Side-chain swaps in a minibinder against ATP synthase subunit delta

The target is ATP synthase subunit delta from Lactobacillus johnsonii.

Target sequence: MALSREEIASRYSKALFAYAQDANSLDAVHEDMNVLLQVAKENPDMLRLLSDPIIRKNQKEEFLSSFSDKFSSETKNFLDFLLEYRRFESLTAIIEAFNTLYDEYKNIASGTAVSAIKLNEDELSRISQAYAKKYGFKELILTNKVDPSILGGIILKVGDRIIDGSIRTRLQQIREQLIENR

Starting binder: SDDDEDEERRRRRLARVLGGGPGAEEKLEIYDYIMNAVPAFIRNLRDHPDDAIDPDYSEEDRERDERNERRAEGVDLETLKEAFRNRRLNSD

All structures and outcomes here come from computed predictions of the binding interface, not from measurements.

1. What happens with R10A, which removes a salt bridge between the binder's first helix and the target's Glu42? The modelled interaction gets stronger, and this mutant becomes the incumbent, the design on which further swaps are made. Binder Ala10 rests against target Gln38 and Glu42, while binder Leu14 and Val17 gain contact with target Asn34. The small side chain probably lets the helix settle closer.

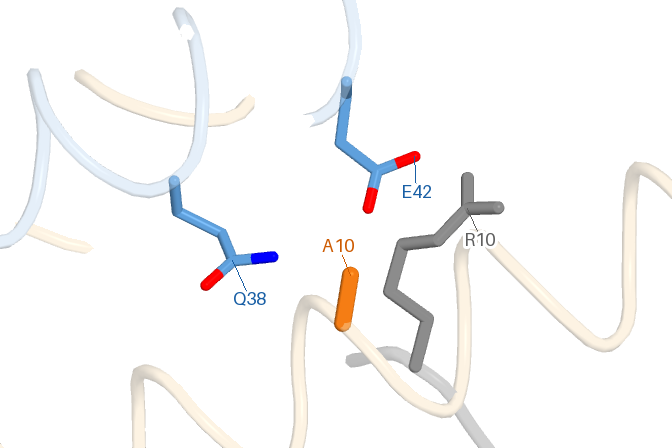
R10A beside target Gln38 and Glu42, with the old side chain gray, the new one orange and the target's residues blue. Throughout, dashed lines are the polar contacts of just the one model drawn; the text goes by what most predictions agree on, which may be fewer bonds.

2. Binder Leu45, in helix 2, touches target Leu49, Ile55 and Gln59, and the backbone of binder Val75 hydrogen-bonds to target Arg11. How does L45V+V75A fare? It scores about level with the incumbent, which stays. Val45 gives up Gln59 but keeps the hydrophobic partners, and Ala75 retains the backbone bond, so the useful contacts appear to survive.

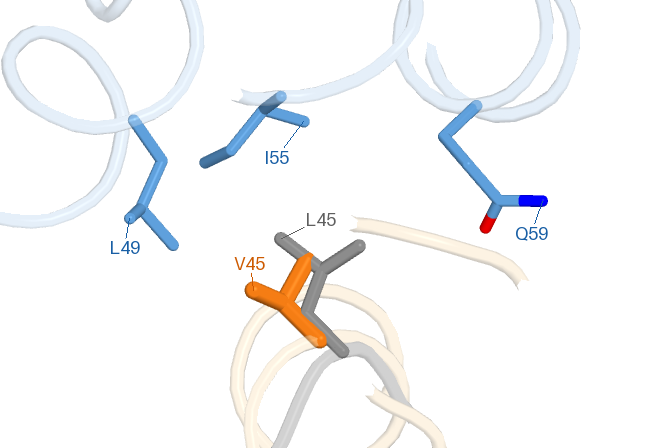
L45V with target Leu49, Ile55 and Gln59.

3. Does R88H matter, at a binder loop position that only grazes target Phe81 and Tyr85? The modelled interaction is essentially unchanged, and the swap is dropped. Histidine stays just as peripheral as arginine, which likely explains the indifference.

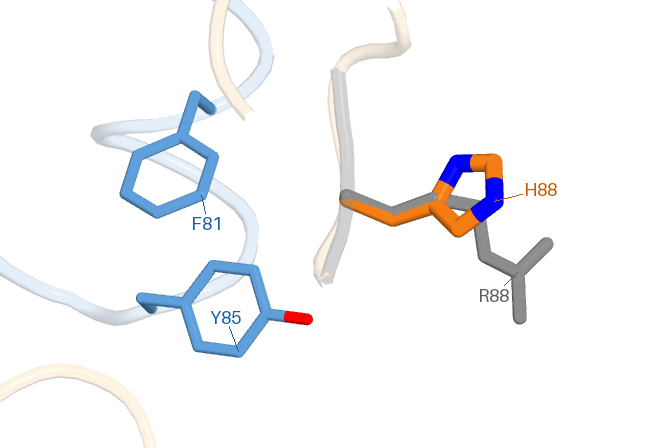
R88H near target Phe81 and Tyr85.

4. What comes of I30Y+F41V+R85T+R87K? In the binder's helix 2, Ile30 touches target Lys70 and Phe71, and Phe41 meets target Phe63; binder Arg85 and Arg87 form salt bridges with target Asp22 and Asp80, respectively. The mutant roughly ties with the incumbent and is set aside. Tyr30 adds hydrogen bonds to the target backbone, Val41 and Lys87 keep their partners, and Thr85 loses its bridge. Gains and losses may cancel, or each may be small.

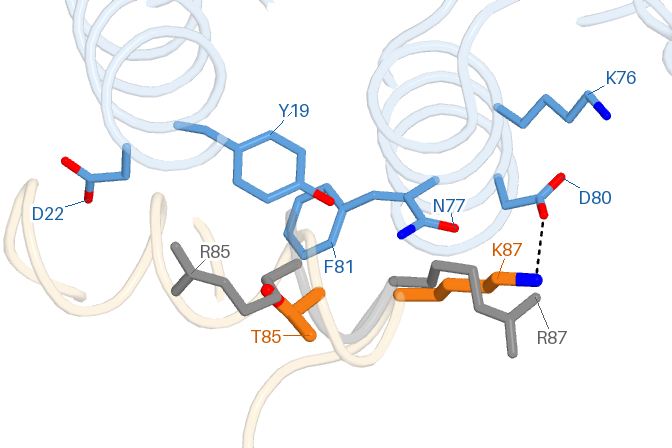
R87K and R85T with target Tyr19, Asp22, Asn77 and Asp80.

5. In the binder, Ala10 touches target Gln38 and Glu42, which Arg13 only brushes. In its helix 4, Lys81 pairs with target Asp22, and Phe84 nestles among target Tyr12, Ala15, Leu16, Tyr19, Phe78 and Phe81. Where does A10G+R13Y+K81S+F84H land? It scores below the incumbent. Tyr13 finds target Ile141, but Gly10 and Ser81 hardly reach the target, and His84 contacts only target Tyr19 and Asn77. Trading phenylalanine for a polar ring at a hydrophobic pocket is a plausible cause, though no swap is isolated.

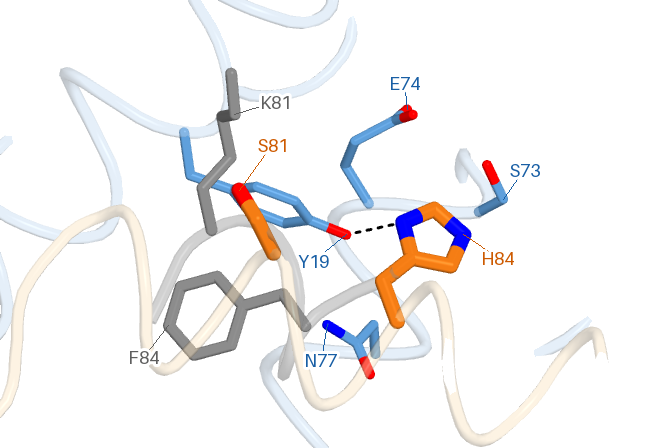
F84H and K81S near target Tyr19 and Asn77, with the old binder laid onto the new pose.

6. How about I30Y+Y31L, where binder Ile30 lies against target Lys70 and Phe71, and binder Tyr31 against target Gln38 and Val39? The modelled interaction gets weaker. Tyr30 keeps those neighbours and hydrogen-bonds to target Asp32, but Leu31 makes little contact. Since I30Y is tolerated in mutant 4, suspicion falls on losing the ring at position 31, whose reach leucine seems unable to match.

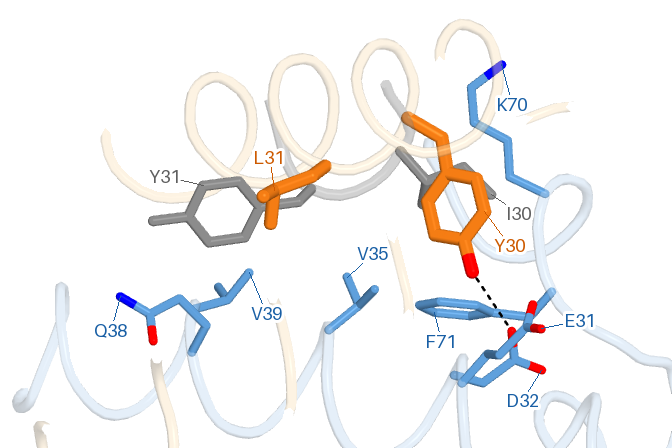
I30Y and Y31L with target Asp32, Gln38, Val39, Lys70 and Phe71.

7. Binder Ala72, in helix 3, scarcely reaches target Tyr12 and Phe81, while binder Arg87, in the last loop, touches target Asn77 and pairs with Asp80. What does A72V+R87P do? The modelled interaction holds steady, and the incumbent remains. Val72 meets target Phe81 and Tyr85; Pro87 loses the salt bridge but lies against Asp80 and Phe81, with a backbone hydrogen bond to Tyr85. The added contacts may repay the lost charge pair.

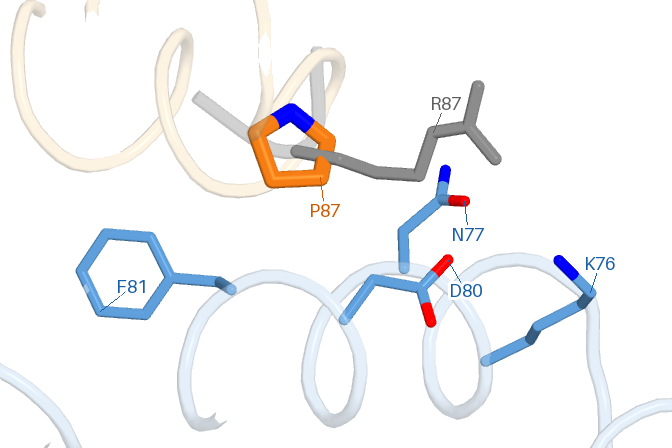
R87P with target Lys76, Asn77, Asp80 and Phe81.

8. What follows from K27R+Y33Q in helix 2? Binder Lys27 forms a salt bridge with target Asp32, and binder Tyr33 touches target Phe67 and Lys70 while bonding to the backbone of Ser66. The mutant scores about the same and is not kept. Arg27 pairs with target Glu31 instead, and Gln33 preserves the hydrogen bond while losing Phe67. Each replacement seems to do enough of the old job.

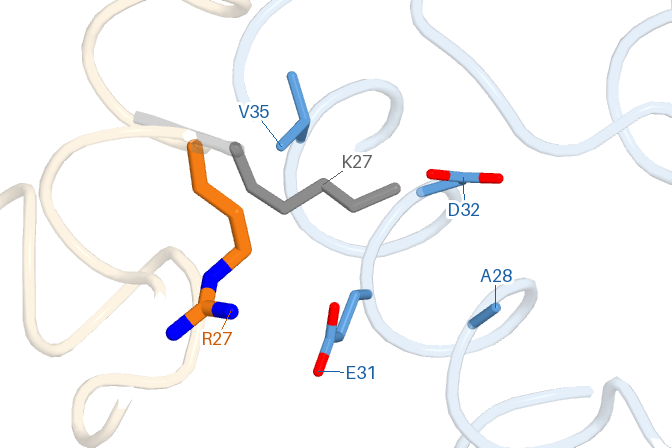
K27R with target Glu31, Asp32 and Val35.

9. And Y33L alone, replacing that same binder tyrosine beside target Ser66, Phe67 and Lys70? There is no real change in the modelled interaction, so the incumbent stands. Leu33 keeps the contacts with Phe67 and Lys70 but cannot make the hydrogen bond, which suggests that this bond is dispensable.

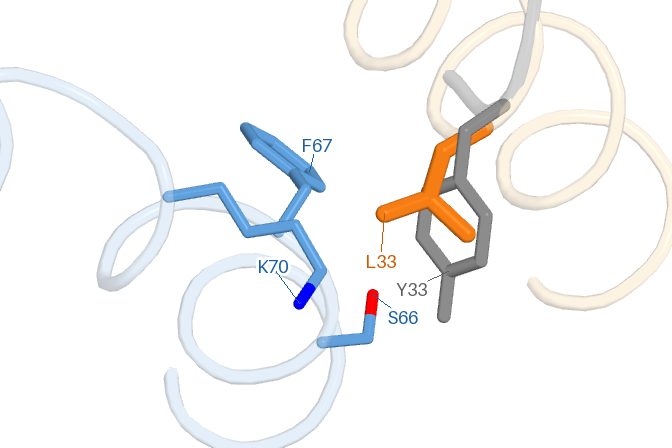
Y33L with target Ser66, Phe67 and Lys70.

10. What does R87P do by itself, given that binder Arg87 touches target Asn77 and pairs with Asp80? This mutant scores below the incumbent. Pro87 still touches both residues, but the salt bridge is gone, and binder Leu89 loses its hold on target Tyr85. Mutant 7 differs only by A72V, so valine there evidently offsets the cost, perhaps through its contact with target Phe81 and Tyr85.

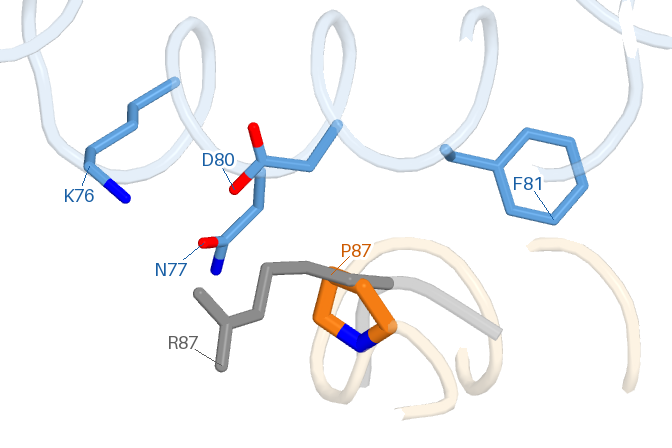
R87P beside target Lys76, Asn77, Asp80 and Phe81.

11. How does V38A+L45V+E73D+N90L compare? Binder Val38 sits against target Asn43, Met46 and Phe63, and binder Leu45 against target Leu49, Ile55 and Gln59. Binder Glu73 touches target Leu3 and pairs with target Arg87, while binder Asn90 has no stable partner. The modelled interaction gets slightly stronger, and all four swaps pass into the new incumbent. Ala38 keeps its neighbours, Val45 touches only Leu49, Asp73 retains the salt bridge, and Leu90 remains free. Shorter side chains may ease the fit, but the contacts do not single out a cause.

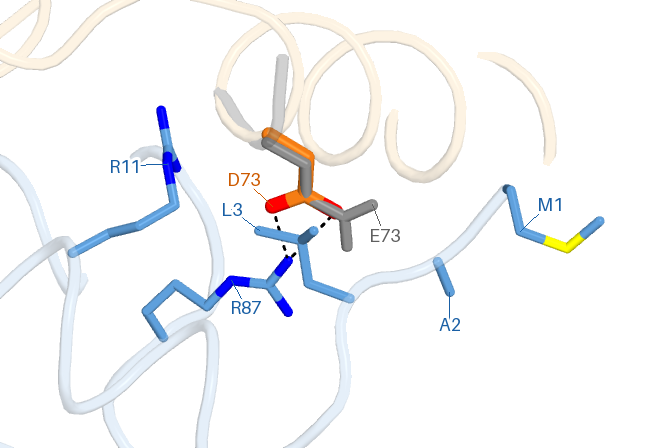
E73D with target Leu3, Arg11 and Arg87.

12. Binder Lys27 pairs with target Asp32, binder Ala38 faces target Asn43, Met46 and Phe63, and the backbones of binder Ala52 and Ala72 bond to target Arg56 and Arg11, respectively. What is the effect of K27L+A38V+A52E+A72V? The modelled interaction weakens. Leu27 touches target Glu31 and Val35 without a salt bridge, Val38 keeps the same partners, Glu52 adds target Gln59, and Val72 trades its backbone bond for target Phe81 and Tyr85. Losing a positive charge beside an acidic patch could be responsible, as could the added bulk at position 38 or 52.

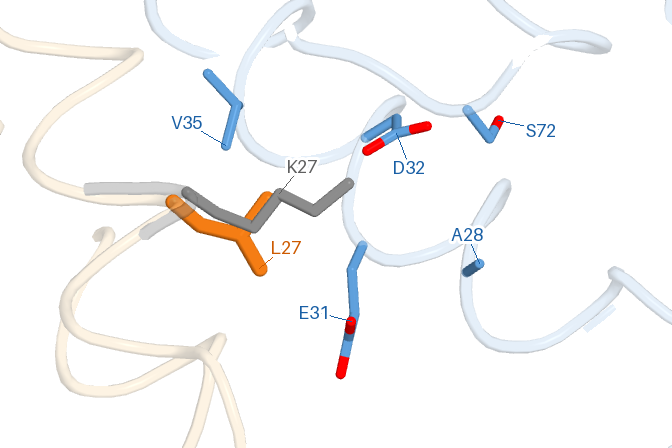
K27L with target Glu31, Asp32 and Val35.

13. What about Y31F+E69Q, where binder Tyr31 lies on target Val35, Gln38 and Val39, and binder Glu69 on target Arg86? The mutant scores slightly above the incumbent and replaces it. Phe31 still covers Gln38 and Val39, suggesting that the ring matters more than the hydroxyl. Gln69 hydrogen-bonds to the backbone of target Tyr85 and Arg86; its amide can donate hydrogen bonds, as a carboxylate cannot. Either swap could supply the gain.

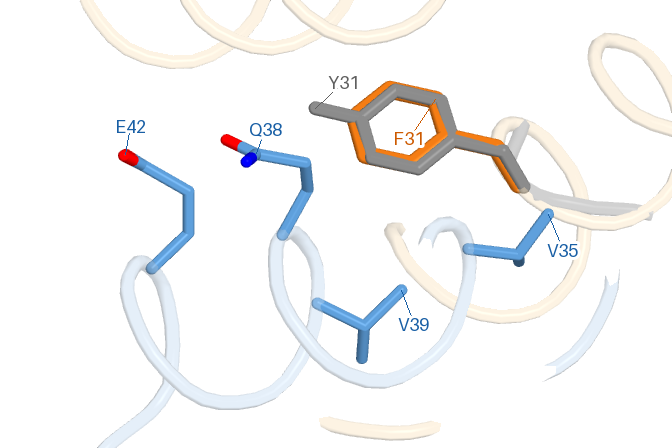
Y31F with target Val35, Gln38, Val39 and Glu42.

14. Where does N44L+A72V+L77M+R87P fall? In the binder, Asn44 hydrogen-bonds to target Gln59, Ala72 meets target Arg11 and Tyr85, Leu77 lies along target Arg11, Lys14 and Ala15, and Arg87 pairs with target Asp80. It comes out about even and is not carried forward. Leu44 loses its bond, Met77 keeps leucine's partners, and Val72 adds target Tyr12 and Phe81. Pro87 gives up the salt bridge but bonds to Tyr85 through its backbone, consistent with the compensation in mutant 7.

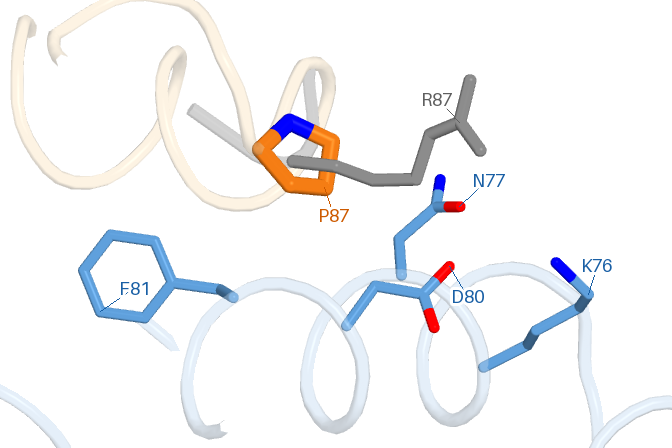
R87P among target Lys76, Asn77, Asp80 and Phe81.

15. Binder Arg85 leans on target Tyr19, pairs with Asp22 and bonds through its backbone to Asn77. Does R85K shift anything? The modelled interaction stays much as it was, and arginine is retained. Lys85 keeps Tyr19 and the backbone bond but loses the salt bridge, which, as in mutant 4, appears to contribute little.

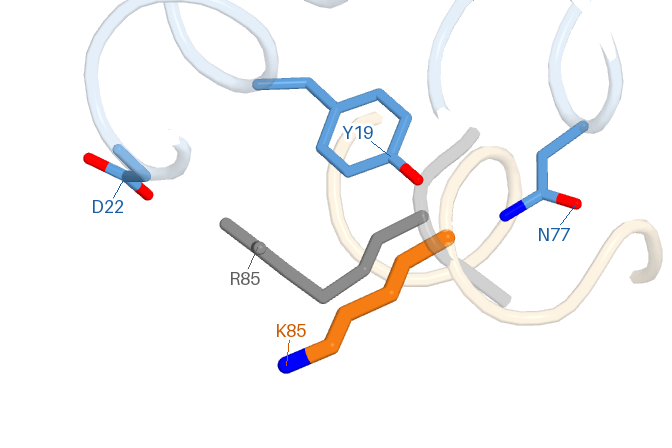
R85K with target Tyr19, Asp22 and Asn77.

16. What results from Y33L+I53Y+A72V+A83L? In the binder, Tyr33 contacts target Ser66 and Phe67, Ile53 target Ile54 and Arg56, Ala72 target Arg11 and Tyr85, and Ala83 target Phe81. The mutant scores on a par with the incumbent, which stays. Tyr53 adds target Ile55, and Val72 joins Leu83 on Phe81, but positions 33 and 72 lose hydrogen bonds. Extra hydrophobic bulk seems to be accommodated without net benefit.

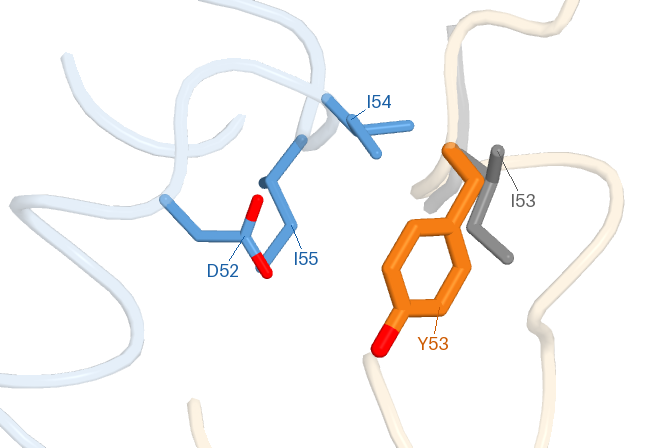
I53Y with target Asp52, Ile54 and Ile55.

17. How does the design respond to R88V, at the binder arginine that skims target Phe81 and Tyr85? The modelled interaction hardly moves, and the swap is left behind. Val88 makes only glancing contact, like histidine before it, so this side chain probably has little role at the interface.

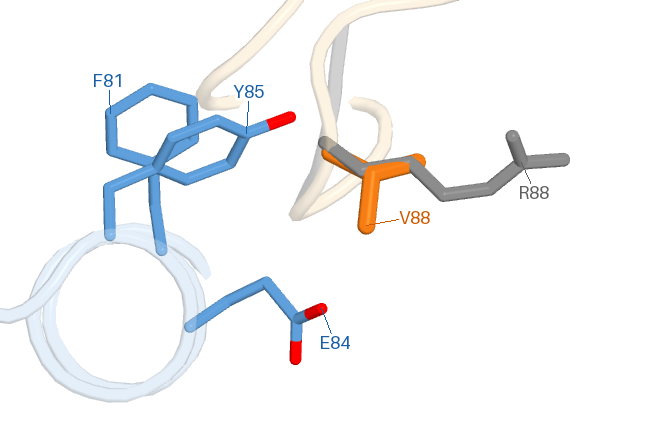
R88V near target Phe81, Glu84 and Tyr85.

18. Binder Leu18, in helix 1, touches target Glu31, and binder Lys81 lies along target Ala18 and Tyr19 while pairing with Asp22. What does L18N+K81Y bring? It scores about level, leaving the incumbent in place. Asn18 hydrogen-bonds to target Asn34 and the Glu31 backbone. Tyr81 rests on target Ala15 and Tyr19 and hydrogen-bonds to Asp22, which may stand in for the salt bridge.

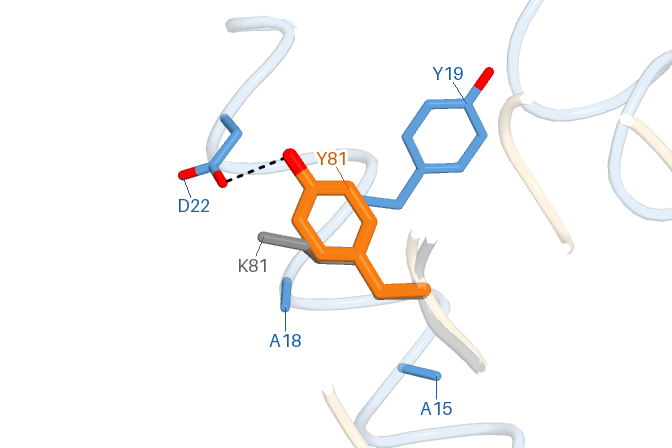
K81Y with target Ala15, Ala18, Tyr19 and Asp22.

19. What happens with P39L+A52Y+I53Y+R67E? Binder Pro39 only brushes target Asn43, and binder Arg67 has no lasting contact. Binder loop residues Ala52 and Ile53 bond through their backbones to target Arg56, with Ile53 also touching target Ile54. The mutant scores below the incumbent. Those bonds persist, Tyr52 adds target Gln59, Tyr53 adds target Ile55, and Leu39 and Glu67 gain nothing. Binder Ile30 loses target Phe71, but the contacts offer no clear explanation.

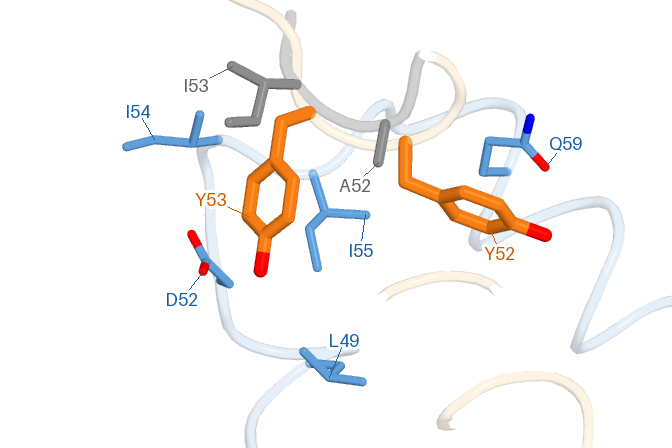
I53Y and A52Y with target Ile54, Ile55 and Gln59.

The best design overall is mutant 13, which carries R10A+Y31F+V38A+L45V+E69Q+E73D+N90L. It scores far above the start, and its interface is predicted with confidence.

Final binder: SDDDEDEERARRRLARVLGGGPGAEEKLEIFDYIMNAAPAFIRNVRDHPDDAIDPDYSEEDRERDERNQRRADGVDLETLKEAFRNRRLLSD

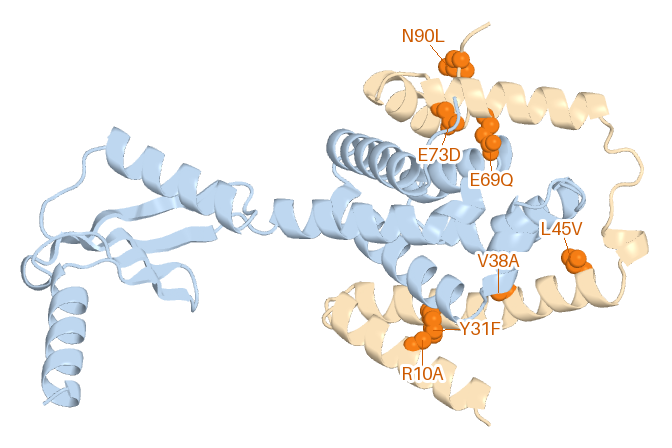
The final complex, with the target pale blue, the binder pale orange and the side chains that differ from the start as orange spheres.

The predictions favor a binder whose first two helices fit closely against the target. That means alanine rather than arginine at binder position 10, and an aromatic ring at 31 over target Gln38 and Val39. Short side chains suffice at binder positions 38 and 45, and lysine or arginine at 27 suits target Glu31 and Asp32. Binder Ile34 and Ile42 supply hydrophobic contact, though neither is varied, and the loop from 51 to 54 holds target Ile54 and Arg56 mainly through its backbone.

Further along, the favored design sets binder Leu80 and Phe84 into the target's aromatic patch around Tyr12 and Phe81. It places glutamine at binder position 69, an acid at 73 facing target Arg87, a long side chain able to bond with target Asp22 at 81, and a positive charge at 87 facing target Asp80. Binder positions 33, 85 and 88 are forgiving. The clearest thing to avoid is proline at 87 without valine at 72. Leucine at 27 or 31, bulky residues at 52, serine at 81 and histidine at 84 also warrant caution, although each appears only alongside other swaps in mutants with a weaker modelled interaction.